# Tuning a nanobody against flavodoxin

Target, flavodoxin: MKNVVVIYKSKYGSTKKYAKWLSELLSCDIFETKNINIEKVMKYDTIILGGGLYACNIAGISFLKKNYKELQKKNLVVFGVGAAPYDDEVIKKLREVNFKDELNKIPCFYCRGAWDETKMSFIDYTLCSFFKKSIAKKERQGLKPAEAPLLSGEAFDWCNKENLTPILDYIREL

Starting nanobody, numbered sequentially along the chain: QVQLQESGGGLVQPGGSLRLSCAASGTIDLDGPVGWYRQAPGKERELVASILNPDLIIYAESVEGRFTISRDNVKNTLYLQMNSLKPEDTAMYYCRDEEDESWGQGTQVTVSS

Computed backbone of the complex, before any changes:
Amino acid sequence: MKNVVVIYKSKYGSTKKYAKWLSELLSCDIFETKNINIEKVMKYDTIILGGGLYACNIAGISFLKKNYKELQKKNLVVFGVGAAPYDDEVIKKLREVNFKDELNKIPCFYCRGAWDETKMSFIDYTLCSFFKKSIAKKERQGLKPAEAPLLSGEAFDWCNKENLTPILDYIREL
Amino acid sequence: QVQLQESGGGLVQPGGSLRLSCAASGTIDLDGPVGWYRQAPGKERELVASILNPDLIIYAESVEGRFTISRDNVKNTLYLQMNSLKPEDTAMYYCRDEEDESWGQGTQVTVSS
Repeated sequence: MKNVVVIYKSKYGSTKKYAKWLSELLSCDIFETKNINIEKVMKYDTIILGGGLYACNIAGISFLKKNYKELQKKNLVVFGVGAAPYDDEVIKKLREVNFKDELNKIPCFYCRGAWDETKMSFIDYTLCSFFKKSIAKKERQGLKPAEAPLLSGEAFDWCNKENLTPILDYIREL
Repeated sequence: QVQLQESGGGLVQPGGSLRLSCAASGTIDLDGPVGWYRQAPGKERELVASILNPDLIIYAESVEGRFTISRDNVKNTLYLQMNSLKPEDTAMYYCRDEEDESWGQGTQVTVSS
């Protein structure tokens, strides 16, 4: 395999799980964003950044933004891990929030993660309540939002290695 | 090694205004999700306002219409404009980088007649 690295930023564990699976499948190095710097990353030809989603922000994306002048000729790949089911609107929004100007060329993939309110930080729990109010409003309007099961307060884990297939296909064609 | 530093707090009369600033140094970048929180004596720390992404700015109901969160990306600085201040706004105010979960040391706001 060409010189590949996976770097990730994970708050609740799903992104770490995907990053670890990806590292095993590609037989490549893996680091948390807090344990790397631009000097270490520049030793690789392909950099895959995985981040948990927070209001469509990809955690760790700032590393690529701050270092883009050094990284711009590398093969850059990003994936976000979130609780919403995949659809084209999710990818569109991720690109709008995270990939402006020169960064718009970076391919971005989506992996469905997990949802567990008992593990949320104070601020995330507060935002969870706002999000759930939005879901409940859609149900009262007769819509059937895919996120409706989250209203129960149950924990869910949708992590699946098969969600990595688009990323693997992309890397293998490099 | 990275610090968030709040400033702009002080003593003000009811109805007055203050502008809080939060500057980041080191590796913290305030161009992602960021927010202001406050903690009054004997109470839990609570959200005041947050910029979660360009299209999602959140305010607590108690401050909506009176406070405005904003950001200057050139200066790497987060602001909170607080107008029509009330005694209930008295608290220590903290900025937070939501991605890194980093807190500043806080700046005291006291609204007293």

The structures and binding effects described here are plausible, but all are computed rather than measured.

## Glu101Lys

Swapping Glu101 in the nanobody's CDR3 for lysine is expected to hurt badly. The glutamate forms a salt bridge with target Lys11, although it also lies near the negative target Asp124. With lysine, the nanobody cannot be placed reliably on the target, plausibly because attraction to Lys11 turns into repulsion. The starting design remains the baseline, the best design so far.

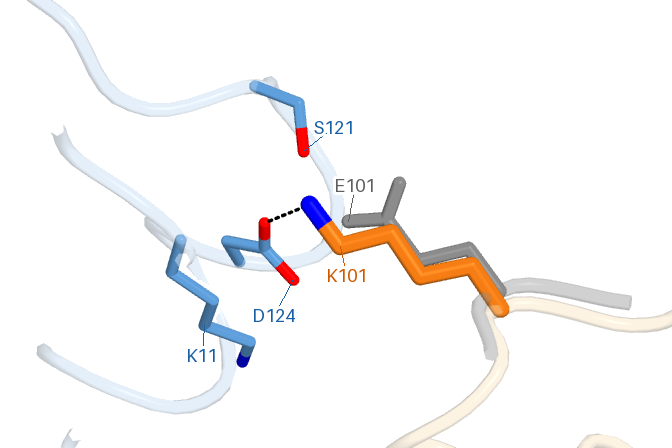
Glu101Lys, with the old side chain in gray, the new one in orange, and target Lys11, Ser121 and Asp124 in blue. The close-ups each come from a single predicted structure, whose polar contacts are dashed; the discussion ignores those that don't recur across predictions.

## Asp29Trp and Ile58Leu

This variant pairs Asp29Trp in CDR1 with Ile58Leu in CDR2 and is predicted to bind better. Neither side chain at position 29 makes lasting contact with the target. Ile58 grazes target Leu127, while Leu58 grazes both that residue and Thr126. Elsewhere, binder Arg96 loosens from target Ile123, and binder Glu99 and Asp100 lose their salt bridges to target Lys9.

These contacts do not explain the gain, and neither swap can be credited alone. Both enter the baseline.

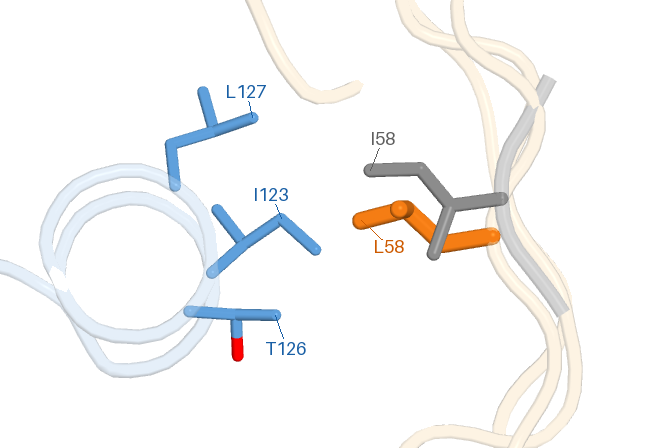
Ile58Leu beside target Ile123, Thr126 and Leu127.

## Leu30Met and Leu52Ile

Combining Leu30Met in CDR1 with Leu52Ile in CDR2 gives a much poorer predicted binder. In the baseline, Leu30 rests against target Ser62, Lys65 and Lys66. Leu52 fits against target Tyr54, Ala55, Ile123 and Leu127, and its backbone hydrogen-bonds to target Asn57. The variant has no dependable binding geometry. Both swaps preserve hydrophobicity, so shape may be the problem at either site. Neither is kept.

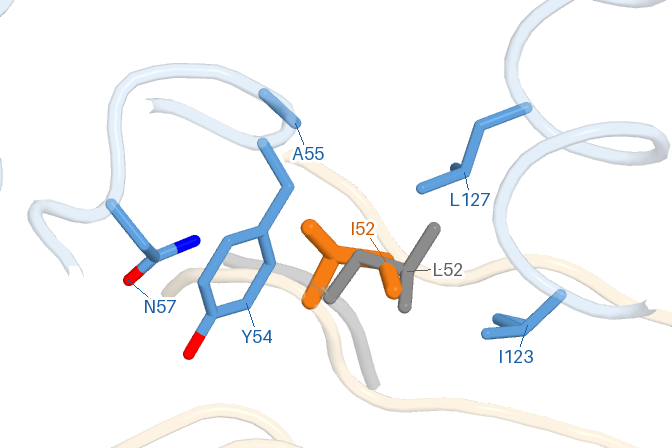
Leu52Ile among target Tyr54, Ala55, Asn57, Ile123 and Leu127.

## Leu30Val and Pro33Ile

With Leu30Val and Pro33Ile, both in CDR1, the nanobody is predicted to bind far worse. Pro33 normally lies against target Tyr54 and Asn57, but the variant yields no trustworthy complex for comparison. Valine may be too short to reach leucine's partners around target Lys65, or removing proline may loosen the loop. The baseline stands.

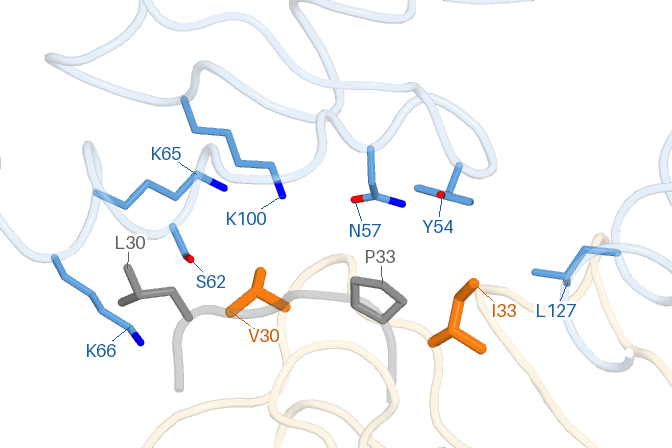
Pro33Ile and Leu30Val, with target residues including Tyr54, Asn57, Ser62, Lys65 and Lys66.

## Leu58Lys

Leu58Lys in CDR2 is expected to hurt greatly and is dropped. Leucine only brushes target Thr126 and Leu127, yet lysine leaves the whole nanobody's placement uncertain. One possible reason is the cost of bringing a charge, which favors water, up to a largely nonpolar stretch of target helix.

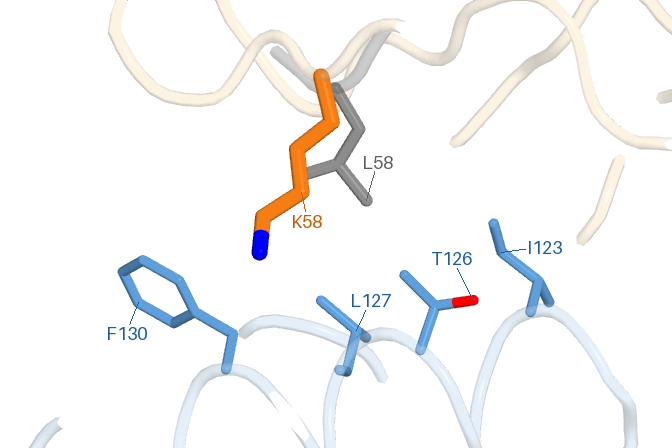
Leu58Lys, laid onto the earlier design's pose, near target Ile123, Thr126, Leu127 and Phe130.

## Arg96Pro

Arg96Pro in CDR3 makes a much better predicted binder and joins the baseline. Arginine hardly reaches target Ile123, whereas proline's compact, nonpolar ring settles against it. Binder Asp31 also gains contact with target Ala59 and Gly60, including a hydrogen bond to the Gly60 backbone, while binder Glu99 loses its own bond there. Binder Pro33 and Leu52 lose their packing against target Asn57 and Ala55, respectively.

Proline probably suits the hydrophobic isoleucine better than a long, charged side chain does, and it may also steady CDR3.

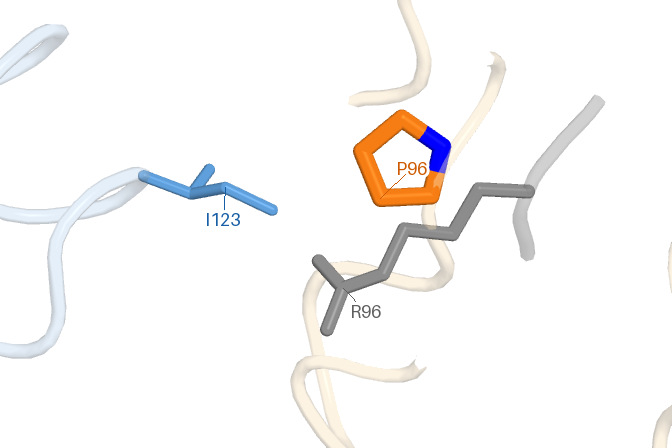
Arg96Pro next to target Ile123.

## Tyr59Leu

Predicted binding is essentially unchanged by Tyr59Leu in CDR2. Neither the aromatic tyrosine nor the smaller leucine engages the target consistently, which probably explains the tolerance. The baseline keeps tyrosine.

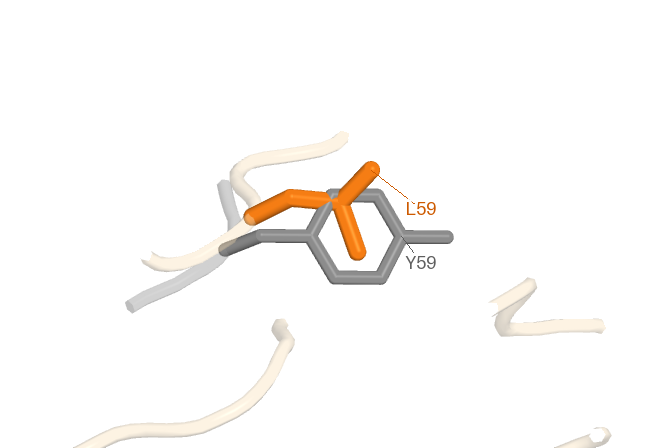
Tyr59Leu, with no target residue close enough to be drawn.

## Ser50Asn

The CDR2 swap Ser50Asn is expected to neither help nor hurt. Serine skims target Leu127, and the larger asparagine makes fuller contact. Pressing a polar amide against a hydrocarbon side chain may cost about as much as the added contact returns. Serine stays.

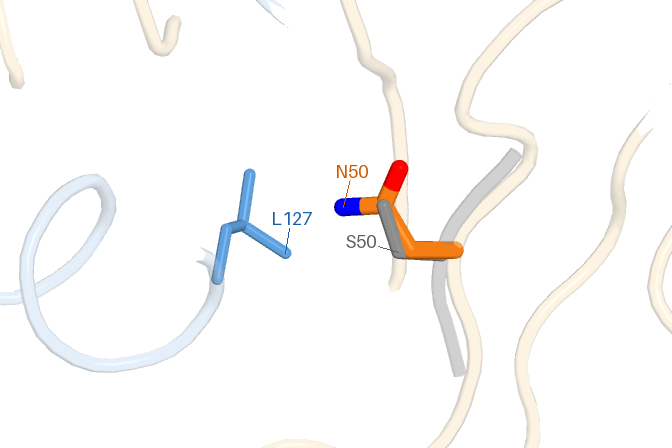
Ser50Asn next to target Leu127.

## Asn53Glu and Glu98Leu

A variant carrying Asn53Glu in CDR2 and Glu98Leu in CDR3 is predicted to bind worse. Asn53 hydrogen-bonds to the backbone of target Ala55 and touches target Val97; glutamate trades these for a salt bridge with target Lys93. Leu98 keeps Glu98's contact with target Ile123 and avoids its repulsion from target Asp124. However, it loses the salt bridge to target Lys11, and its backbone hydrogen bond moves from there to target Tyr54.

Binder Asp31 also leaves target Ala59 and Gly60 for Lys65, while binder Tyr37 engages target Thr126. The new contacts apparently fail to repay the losses, though neither swap can be blamed alone. Both are dropped.

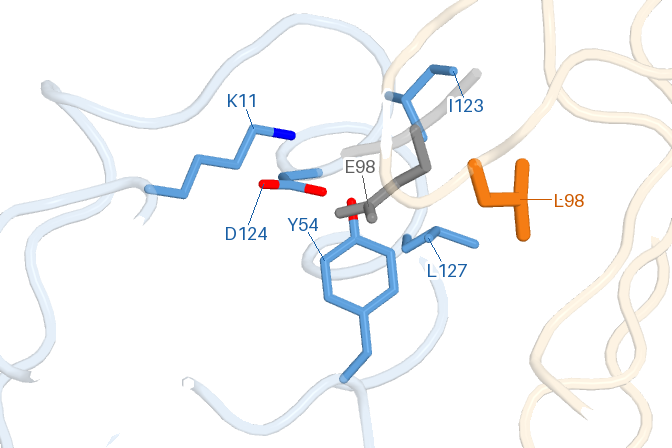
Glu98Leu among target Lys11, Tyr54, Ile123, Asp124 and Leu127.

## Leu58Phe

Leu58Phe in CDR2 produces a far poorer predicted binder. In the current baseline, leucine lies against target Phe130, and phenylalanine does the same, so the contacts do not account for the drop. The larger, rigid ring may fit less comfortably. Leucine is retained.

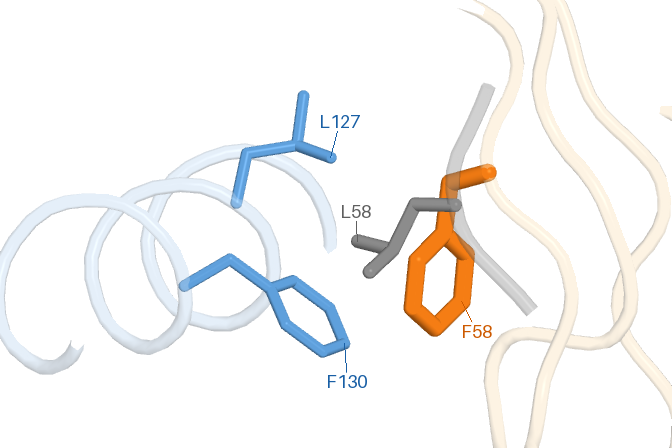
Leu58Phe beside target Leu127 and Phe130.

## Glu98Arg

Reversing a CDR3 charge with Glu98Arg is expected to help. Glutamate pairs with target Lys11 but sits near the like charge of target Asp124. Arginine does the opposite, forming a salt bridge with Asp124 while lying near Lys11. It preserves the backbone hydrogen bond to Lys11 and the contact with target Ile123, and adds packing against target Tyr54.

In the binder's framework, Tyr37 gains hydrogen bonds to target Thr126 and the Ile123 backbone, while binder Glu101 loses its bond to that backbone. Since each charge has both a partner and a repelling neighbor, the added contacts may be what tips the balance. Arg98 enters the baseline.

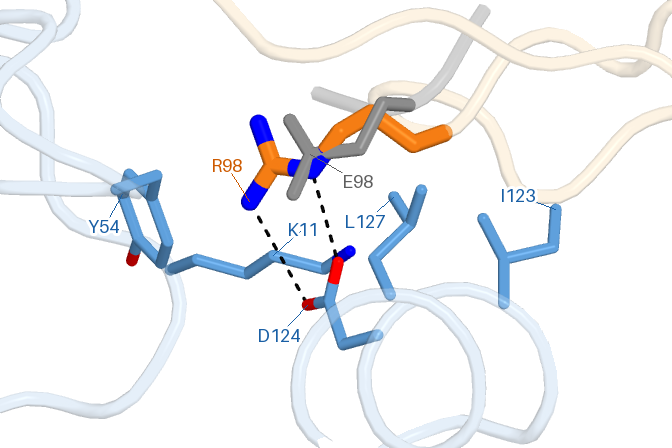
Glu98Arg among target Lys11, Tyr54, Ile123, Asp124 and Leu127.

## Glu101Arg

The nanobody is predicted to bind worse with Glu101Arg in CDR3. Glutamate makes a salt bridge with target Lys11 and a hydrogen bond to target Ser121. Arginine finds no lasting partner, even with target Asp124 nearby. An opposite charge in the neighborhood seems insufficient without suitable geometry, and the baseline keeps glutamate.

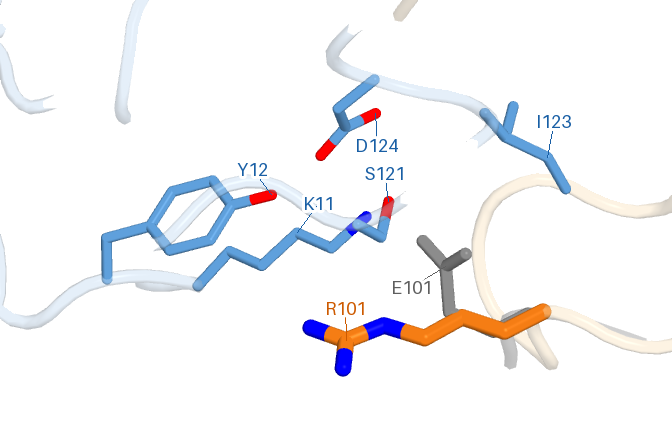
Glu101Arg near target Lys11, Tyr12, Ser121, Ile123 and Asp124.

## Arg98Tyr

Arg98Tyr in CDR3 is expected to hurt and is not kept. Tyrosine still lies against target Tyr54 and Ile123 and also reaches Leu127, but it cannot form the salt bridge with target Asp124. Among other shifts, binder Asp31 loses hydrogen bonds to target Gly60 and Ser62. The extra hydrophobic contact appears to be worth less than these polar interactions.

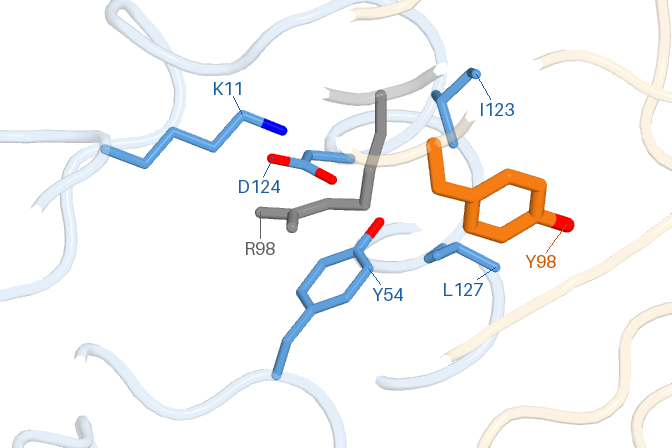
Arg98Tyr among target Lys11, Tyr54, Ile123, Asp124 and Leu127.

## Pro54Phe

A poorer predicted binder results from Pro54Phe in CDR2. Both side chains rest on target Val97, and binder Asp55 is no longer close to the like charge of target Glu96, so the contacts offer no clear explanation. Proline may matter for holding the loop's shape, and it stays in the baseline.

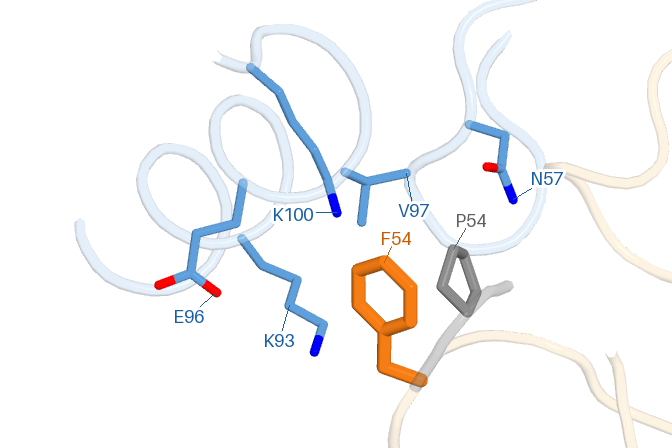
Pro54Phe near target Asn57, Lys93, Glu96, Val97 and Lys100.

## Val34Pro

The Val34Pro variant, altered in CDR1, is predicted to bind worse. Valine only grazes target Leu127, and proline has no stable contact. Although binder Asp31 gains a salt bridge with target Lys9, binder Pro33 leaves Leu127, and binder Tyr37 loses its hydrogen bonds to target Ile123 and Thr126. Proline restricts the backbone and removes its amide hydrogen, which may displace these neighbors. Valine stays.

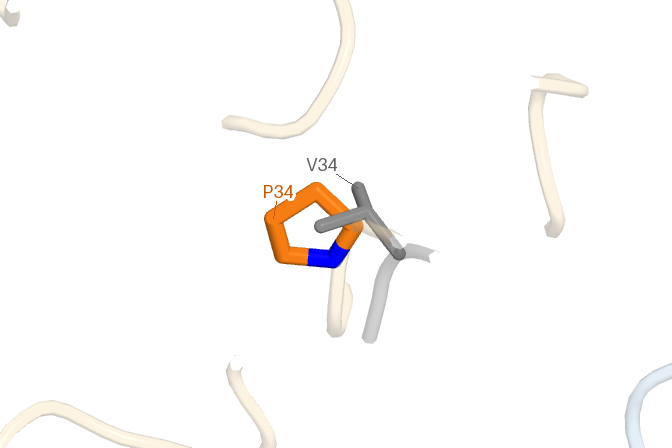
Val34Pro, with no target residue near enough to be shown.

## Pro33Gly and Arg98Tyr

Together, Pro33Gly in CDR1 and Arg98Tyr in CDR3 are expected to hurt. Pro33 sits against target Tyr54 and Leu127, whereas glycine just brushes Tyr54. Tyr98 again lacks the salt bridge to target Asp124, and the binder's framework Leu47 comes away from target Thr126 and Leu127. Because Arg98Tyr is unfavorable alone, glycine's share is unclear. Neither swap is kept.

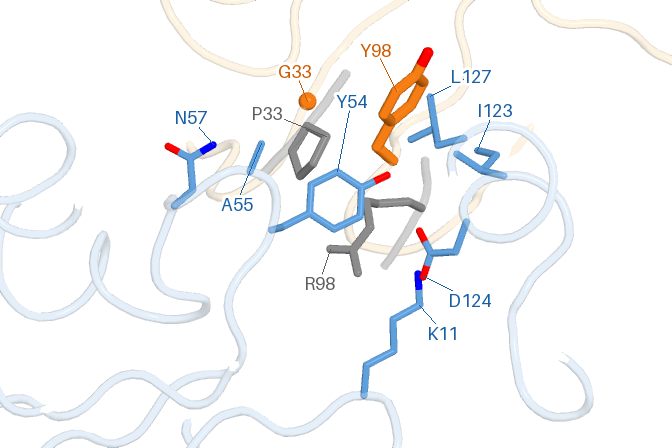
Arg98Tyr and Pro33Gly, with target residues including Lys11, Tyr54, Ile123, Asp124 and Leu127.

## Asp31Phe and Val34Tyr

Placing Asp31Phe and Val34Tyr in CDR1 gives a much poorer predicted binder. Asp31 nestles against target Ala59, Gly60 and Ser62, hydrogen-bonding to Ser62 and to the backbone of Gly60 and Ile61. Phenylalanine's ring cannot make those bonds and finds no steady contact. Tyr34, like valine, merely skims target Leu127, and binder Arg98 leaves target Tyr54. Losing the aspartate is a likely cause, though tyrosine's bulk could contribute. The baseline is unchanged.

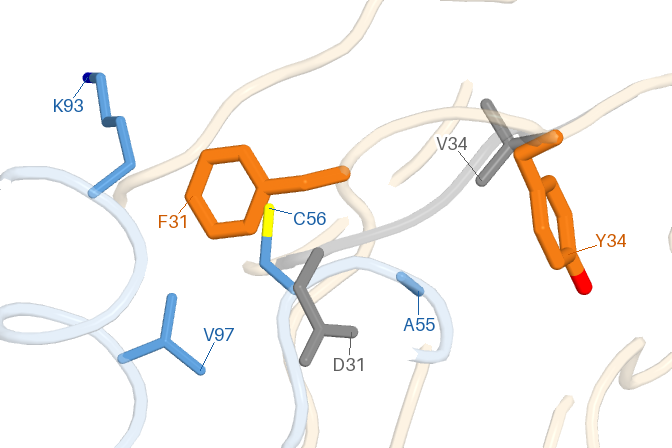
Asp31Phe and Val34Tyr, with the old binder laid onto the new pose and target Ala55, Cys56, Lys93 and Val97 drawn.

## Glu101Trp

With Glu101Trp in CDR3, the nanobody is predicted to bind far worse. Tryptophan gives up the salt bridge to target Lys11 and the hydrogen bond to target Ser121 without gaining a lasting contact. Taken with the lysine and arginine variants, this suggests that the position favors an acidic side chain. The swap is dropped.

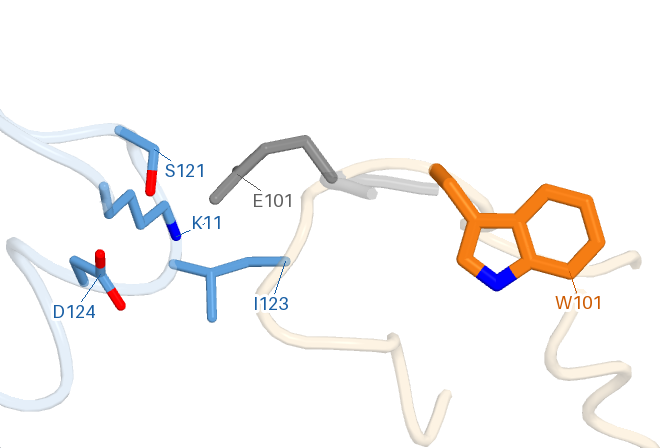
Glu101Trp near target Lys11, Ser121, Ile123 and Asp124.

## The resulting design

The best design carries Asp29Trp, Ile58Leu, Arg96Pro and Glu98Arg. It is predicted to bind far better than the starting nanobody, and its interface is modelled with confidence.

Its sequence: QVQLQESGGGLVQPGGSLRLSCAASGTIWLDGPVGWYRQAPGKERELVASILNPDLILYAESVEGRFTISRDNVKNTLYLQMNSLKPEDTAMYYCPDREDESWGQGTQVTVSS

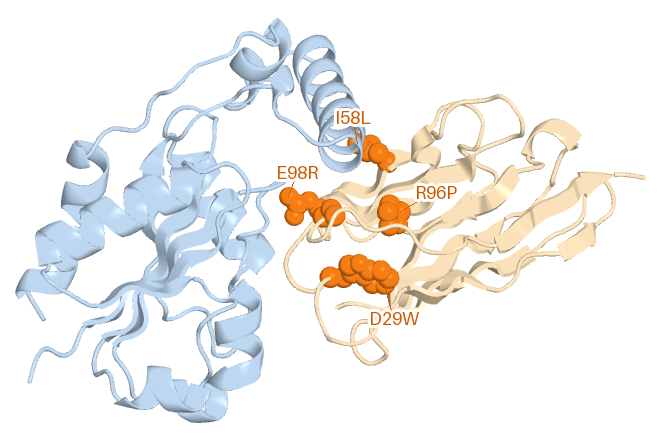
The whole final complex, with flavodoxin in pale blue, the nanobody in pale orange and the side chains that differ from the start as orange spheres.

## What this flavodoxin wants from a binder

The predictions favor nonpolar cover for the target's helical surface at Phe122, Ile123, Leu127, Phe130 and Phe131. Binder Pro96, Leu52, Leu56 and Leu58 supply it, together with framework Tyr37, Leu47 and Trp103. Compact proline at 96 brings the clearest predicted gain, and leucine at 58 is strongly preferred over lysine or phenylalanine.

Around that surface, the predictions favor well-placed polar groups: arginine at 98 for target Asp124, and glutamate at 101 for target Lys11 and Ser121. Binder Asp31 and Asn53 hydrogen-bond to the target backbone and appear worth keeping, as do binder Leu30, Pro33 and Leu52, although all of these are tested only in paired swaps.

Binder positions 50 and 59 tolerate the swaps tried, without benefit. The predictions disfavor a positive or bulky aromatic side chain at 101, tyrosine in place of Arg98, phenylalanine in place of Pro54, and proline at 34.